A binder for this thioredoxin domain-containing protein from Weeksellaceae faces a surface where aromatic and aliphatic side chains sit among charged ones. Covering the oily parts releases water and favors association, but covering a charge is costly unless the binder supplies a partner for it.

Target sequence: MRKILVTLALTALVISCNDKKTETVTTSSSSDSTKVEQTLKEVSKDELSQLIKAKENDTIYVTNFFATWCGPCMMEIPHFKEKMKELDGKPVKFTFVSIDDKKDWNTEVKKFGEEQQLSKHILLFDGQQFDDAFFSQNFKIWRGEGIPFTLVRKGNKTEEIEGSMSKEDLDQLLATFLK

Starting design, a 70-residue minibinder: DDDDELLEYYYRKMQSAKNPKERKWFAKMYDKYRRYRRNSRGRRRRRRRYDRMIFNTFKSWYDYFAEQLA

Predicted structure:
Amino acid sequence: MRKILVTLALTALVISCNDKKTETVTTSSSSDSTKVEQTLKEVSKDELSQLIKAKENDTIYVTNFFATWCGPCMMEIPHFKEKMKELDGKPVKFTFVSIDDKKDWNTEVKKFGEEQQLSKHILLFDGQQFDDAFFSQNFKIWRGEGIPFTLVRKGNKTEEIEGSMSKEDLDQLLATFLK
Amino acid sequence: DDDDELLEYYYRKMQSAKNPKERKWFAKMYDKYRRYRRNSRGRRRRRRRYDRMIFNTFKSWYDYFAEQLA
Repeated sequence: MRKILVTLALTALVISCNDKKTETVTTSSSSDSTKVEQTLKEVSKDELSQLIKAKENDTIYVTNFFATWCGPCMMEIPHFKEKMKELDGKPVKFTFVSIDDKKDWNTEVKKFGEEQQLSKHILLFDGQQFDDAFFSQNFKIWRGEGIPFTLVRKGNKTEEIEGSMSKEDLDQLLATFLK
Repeated sequence: DDDDELLEYYYRKMQSAKNPKERKWFAKMYDKYRRYRRNSRGRRRRRRRYDRMIFNTFKSWYDYFAEQLA
């Protein structure tokens, strides 16, 4: 087997020492709740069911179930982020449902949302609330066998994907909904 | 025991990995799975489904790695 070693040795020294954005516009005026809230939204079983049930509109709803400790989840989320950027302005909504333990919500999940710039797309769901009734009510196939899991829905059209998707798989899947 | 097998697999891969990035990844998975097992001890029956989802997620990742190396 031949190893392909591509070495690009470019040395560019850019010295930029001064950062003078001593900008002193108005200090924040005090107000209780401002927009700079990093608190992730928690959802109950019923709230989650309402969010994912079929809707009578043309919006494509992509719901991804993940956890911060899930390696395959972390490998596919960049593909979703790229797709969210490509589809900006189109009727496609992406939601990421964390099933992390509650003790990790304000640490691992909050940090993940901030680092990935996904906080507005993350819902916190207590995975201990999963039961047979919830799965049978909301999914044709999935019974919580594992994550990642992706639900894509447009009206009554539904696709359930168990396991991690490549960028190509995600592209092909969503193309069937965009037509 | 499937649980012990999966934990042992990650430990062995961590020990034998030649690539530093690969070694770090296996160490991360080993540590997360070990902590999951420790935290799930003594859990009530109600949590059984959630614990199974977690175990299956780790197991599917183990199987995926095994196939990529074959």

All structures and outcomes here come from a structure prediction model, and none has been tested experimentally. Each step changes the template, meaning the best design so far, and is compared with it. The first template cannot be placed confidently on the target, so its contacts are unknown.

## Step 1: Position 58

Q: What does F to E at position 58, in the binder's third helix, do?

A: It comes out behind in the prediction, and the placement stays uncertain. Trading a ring for a charge may remove useful hydrophobic surface.

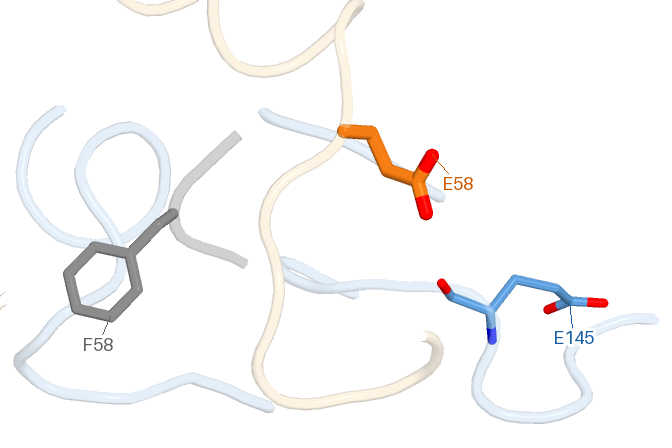
F to E at position 58 near the target's E145, with the old binder overlaid on the new pose, the old side chain gray, the new one orange and target residues blue. The close-ups each come from a single predicted structure, whose polar contacts are dashed; the text goes by what most predictions agree on, which may be fewer bonds.

## Step 2: Position 54

Q: How about I to F at position 54, one helical turn away?

A: A weaker binder is expected. The ring is still hydrophobic but differs in shape, and without a reliable pose the cause is unclear.

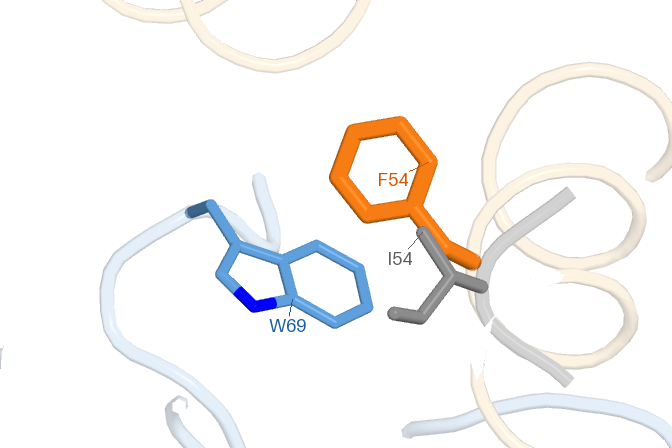
I to F at position 54, with the target's W69.

## Step 3: Position 50

Q: What follows from Y to D at position 50, on the same helix?

A: Replacing the large ring with a short acid comes out behind in the prediction. No dependable contacts emerge to explain it.

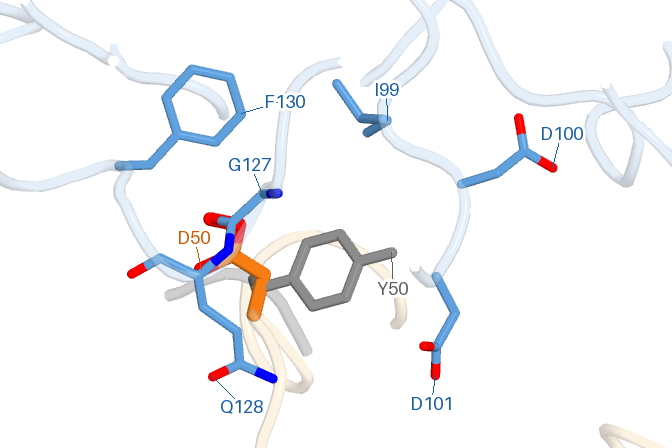
Y to D at position 50, with the target's I99, D101 and Q128.

## Step 4: Positions 50, 54 and 61

Q: What if Y to F at position 50, I to K at position 54 and W to R at position 61 are combined?

A: This variant is expected to be a weaker binder, and it finds no settled position. Two hydrophobic side chains in helix 3 become cations and a hydroxyl disappears, so no single substitution can be blamed.

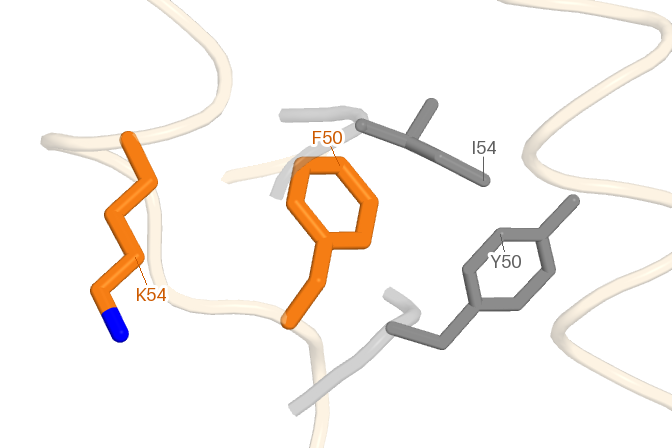
Y to F at position 50 and I to K at position 54, with no target residue close enough to draw.

## Step 5: Positions 54, 57 and 61

Q: How does helix 3 take I to W at position 54, T to Y at position 57 and W to V at position 61?

A: The trio comes out behind in the prediction. It redistributes bulk along the helix, but the docking is too uncertain to say why that hurts.

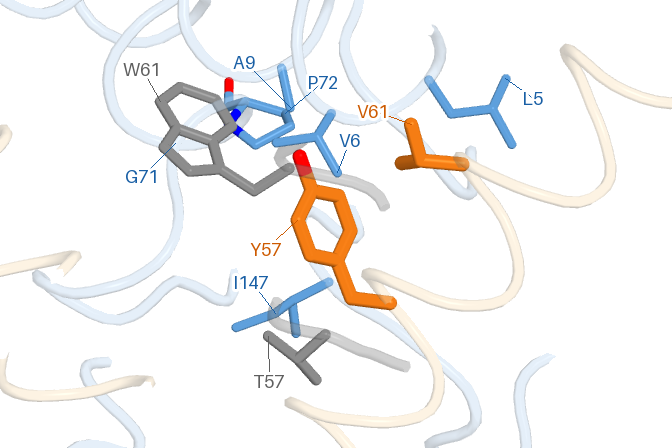
T to Y at position 57 and W to V at position 61, with the target's G71, P72 and I147.

## Step 6: Position 57

Q: And T to F at position 57 alone?

A: The expectation is a weaker binder, again without a trustworthy pose. Both aromatic replacements here appear in losing designs, which hints that a small side chain suits the spot.

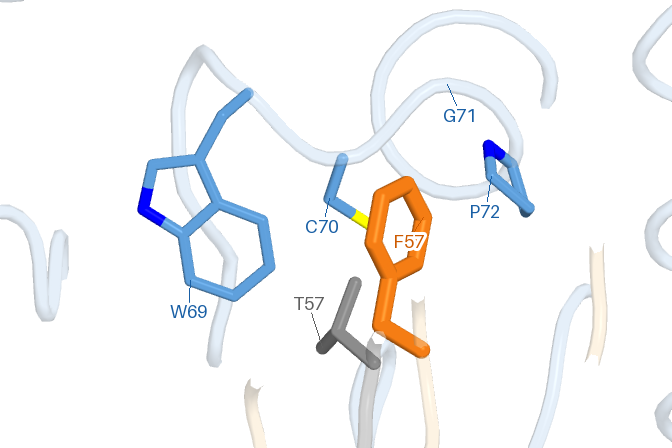
T to F at position 57, with the target's W69, G71 and P72.

## Step 7: Position 50

Q: What happens with Y to H at position 50?

A: The smaller, more polar ring comes out behind in the prediction. This too compares uncertain placements, so it says little about mechanism. The starting design remains the template.

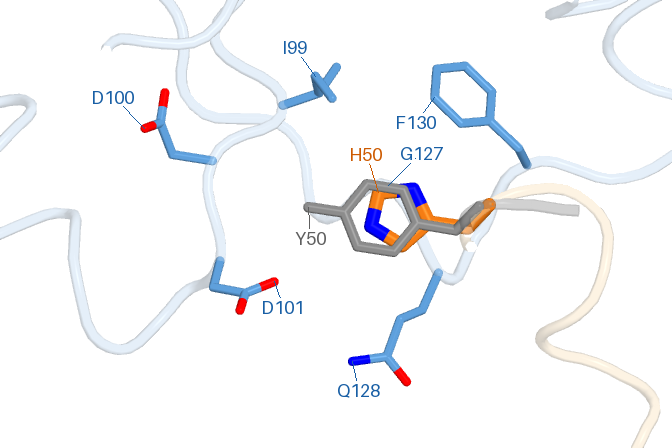
Y to H at position 50, with the target's D101, G127 and Q128.

## Step 8: Position 32

Q: What does K to F at position 32, in the binder's second helix, do?

A: It is expected to make a far stronger binder and becomes the template. The complex now has a defined pose, with F32 resting against the target's W69. A rigid aromatic ring probably covers that tryptophan better than a flexible, charged lysine can.

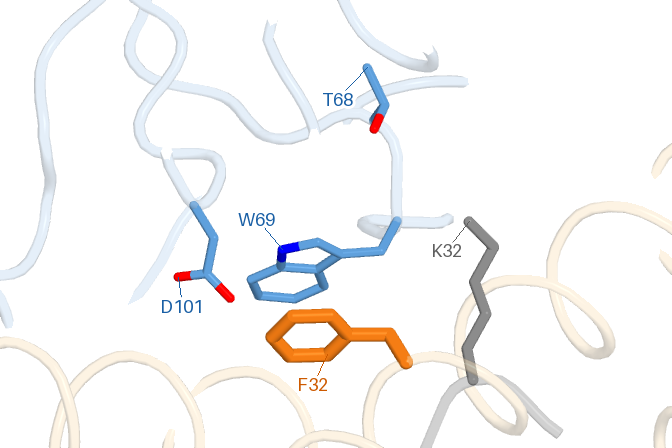
K to F at position 32, with the target's T68, W69 and D101.

## Step 9: Positions 48, 52 and 61

Q: In helix 3, R48 hydrogen-bonds to and lies against the target's Q128, R52 grazes its D132 and E145, and W61 covers its P72 and M75. What of R to K at position 48, R to E at position 52 and W to R at position 61?

A: The design falls far behind in the prediction and loses its defined pose. An acid facing acids, or a cation on a nonpolar patch, could each be responsible. The combined change cannot separate them from the effect of the lysine.

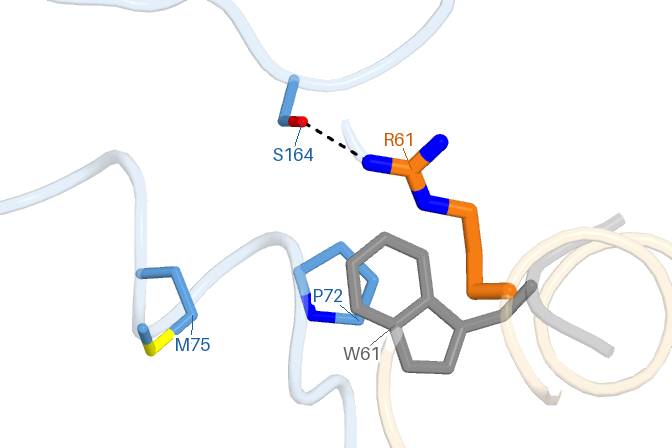
W to R at position 61, with the target's P72 and M75.

## Step 10: Positions 25, 48 and 49

Q: Binder W25, in helix 2, lies on the target's G71, M74 and M75, and R48 holds its Q128. R49 contacts the target's F130, D131 and F135, forms a salt bridge with D132 and hydrogen-bonds to the R143 backbone. What about W to V at position 25, R to P at position 48 and R to A at position 49?

A: Together they come out ahead in the prediction, and all are carried into the template. V25 meets the target's L13, A49 sits on its F130 and D131, and P48 has no lasting contact.

Neighboring arginines take over the polar work: binder R47 now hydrogen-bonds to the target's Q128, and R52 pairs with its D132. Smaller side chains may let the helix settle more comfortably, though no substitution can be credited individually.

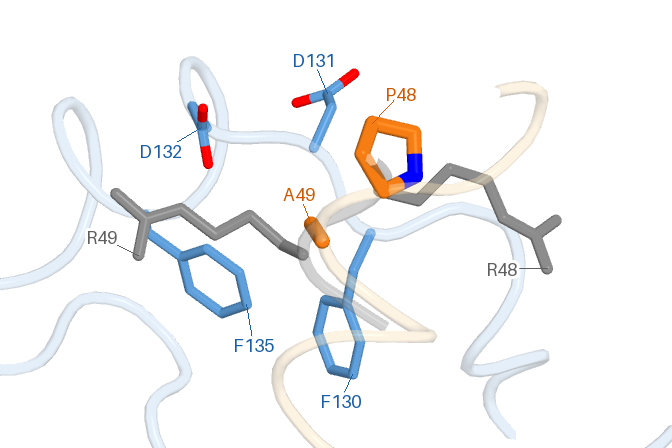
R to A at position 49 and R to P at position 48, with the target's F130, D131 and D132.

## Step 11: Position 24

Q: Binder K24, in helix 2, has no consistent partner on the target. What does K to E at position 24 change?

A: The two designs come out about level in the prediction, so the template stays. E24 touches the target's I15, but the charge at this position seems to matter little.

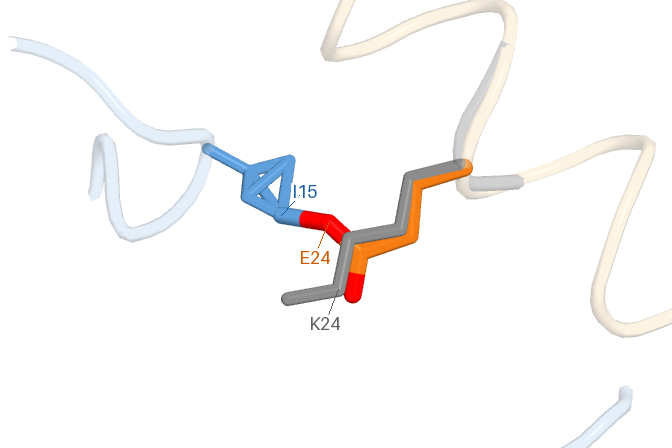
K to E at position 24, with the target's I15.

## Step 12: Position 32

Q: Binder F32 rests on the target's W69. What is the effect of F to L at position 32?

A: A much weaker binder is expected. L32 keeps no steady contact and the binder shifts, with its Y36 moving onto the target's W69 and its M29 leaving the target's G71 and P72. Since lysine also does poorly here, the broad, flat ring probably matters beyond simple hydrophobicity.

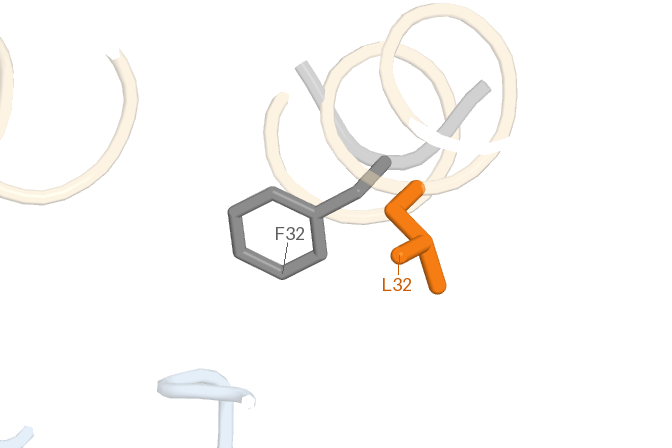
F to L at position 32, with no target residue close enough to draw.

## Step 13: Positions 50, 61 and 65

Q: Binder Y50 hydrogen-bonds to the target's D101 and lies on its G127 and Q128, W61 covers its P72 and M75, and F65 makes no regular contact. How do Y to H at position 50, W to M at position 61 and F to D at position 65 fare?

A: They come out far behind in the prediction. H50 stays on the target's G127 and Q128 but hydrogen-bonds to Q128 instead of D101. M61 keeps the target's P72 but not M75, and D65 remains unengaged. Binder F32 and M29 also lose their partners, so the damage may be spread across both helices.

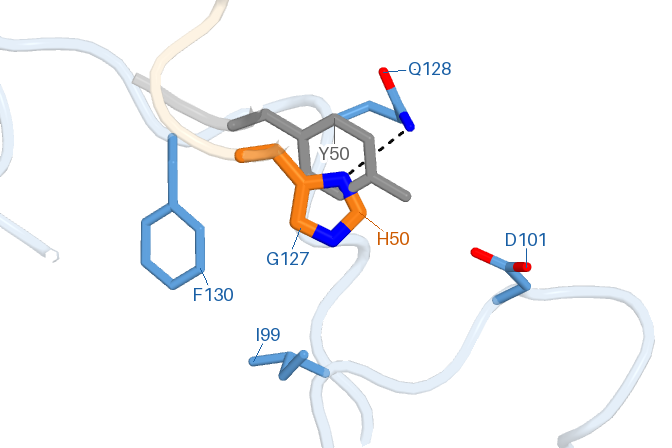
Y to H at position 50, with the target's D101, G127 and Q128.

## Step 14: Position 35

Q: Binder R35, in helix 2, sits near the like charge of the target's K103. What comes of R to Y at position 35?

A: This is expected to be a far weaker binder. Y35 finds no stable partner and the pose moves: binder R47 loses its hydrogen bond to the target's Q128, while Y50 and M53 meet the target's I99. Removing a repulsion would normally help, and the local contacts do not explain the result.

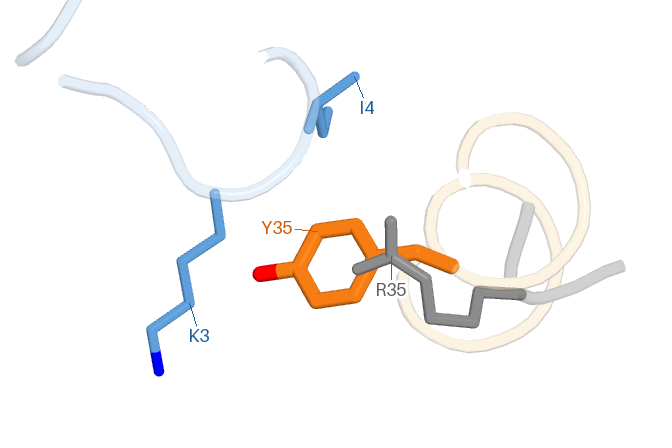
R to Y at position 35, with the target's K3 and I4.

## Step 15: Position 28

Q: Binder K28, also in helix 2, only brushes the target's T68, W69 and E108. What about K to I at position 28?

A: The prediction puts it far behind. I28 makes no persistent contact and the binder is repositioned, with F32 reaching the target's G71 and M29 leaving G71 and P72. The lysine's charge near the target's E108 may help orient the helix, though such faint contact is thin evidence.

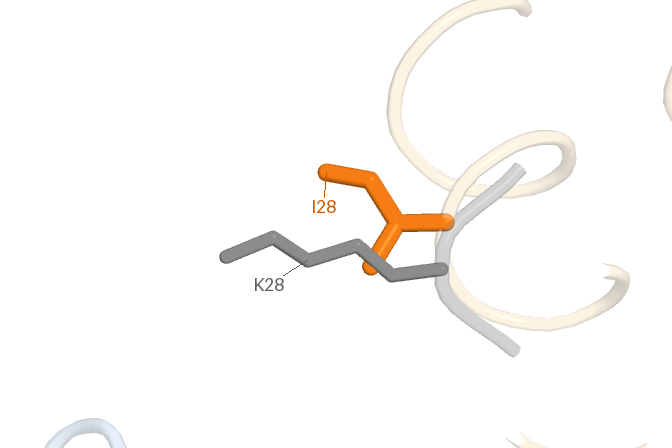
K to I at position 28, with no target residue close enough to draw.

## Step 16: Position 60

Q: Binder S60, in helix 3, has no sustained contact with the target. What does S to D at position 60 do?

A: A much weaker binder is expected, and it can no longer be placed reliably. No lost serine contact accounts for this. A larger, charged side chain at the edge of the interface may be hard to accommodate.

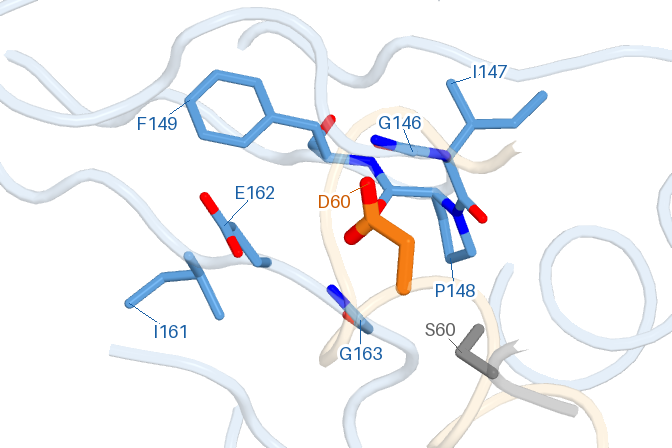
S to D at position 60, overlaid on the template's pose, with the target's G146, I147 and E162.

## Step 17: Positions 25, 47 and 50

Q: Binder V25 touches the target's L13, the loop residue R47 holds its Q128, and Y50 spans its D101, G127 and Q128. What follows from V to I at position 25, R to H at position 47 and Y to Q at position 50?

A: The variant comes out far behind in the prediction, with no dependable pose. Changing both partners of the target's Q128 at once is a plausible cause, but the bulkier I25 cannot be ruled out.

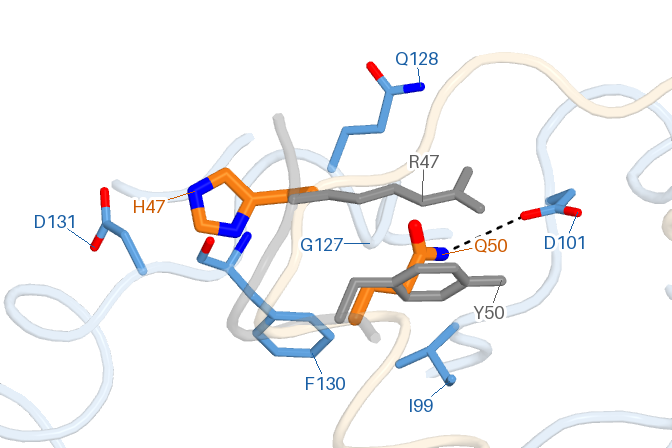
Y to Q at position 50 and R to H at position 47, with the target's D101, G127 and Q128.

## What this target wants

The best design is the template from step 10, which carries F32 from step 8 along with V25, P48 and A49. It has a confidently modelled interface and is expected to be a far stronger binder than the start.

Final design: DDDDELLEYYYRKMQSAKNPKERKVFAKMYDFYRRYRRNSRGRRRRRPAYDRMIFNTFKSWYDYFAEQLA

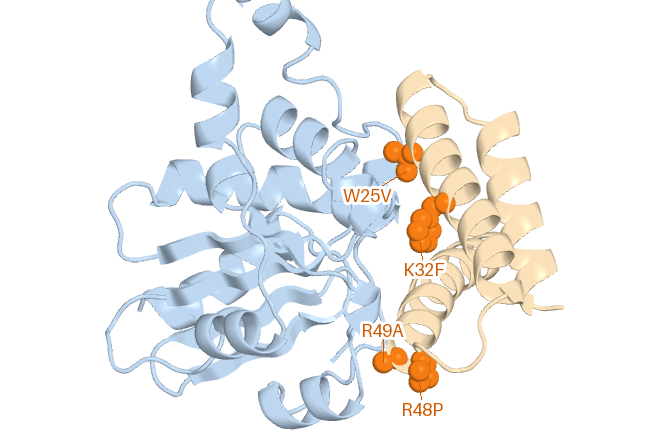
The final complex, with the target pale blue, the binder pale orange and side chains that differ from the start shown as orange spheres.

The predictions favor hydrophobic cover for the target's W69, most clearly from an aromatic ring at binder position 32, joined by I54, T57 and F58. Binder M29 and W61 cover the target's nonpolar stretch around P72, while M53 lies against its F130, F135 and W142. The small T57 also hydrogen-bonds to the target's I147 backbone.

Around this core, the predictions favor matched polar partners: binder Y50 for the target's D101, R47 for its Q128 and R52 for its D132. V25, P48 and A49 are supported only as a set.

They disfavor leucine or lysine at binder position 32 and an acid at 60. More tentatively, they disfavor an acid at 58, rings at 54 or 57, and replacing Y50 or W61. K28 and R35 are also worth keeping: their contacts look unpromising, yet the hydrophobic replacement tried at each shifts the pose and sharply weakens predicted binding.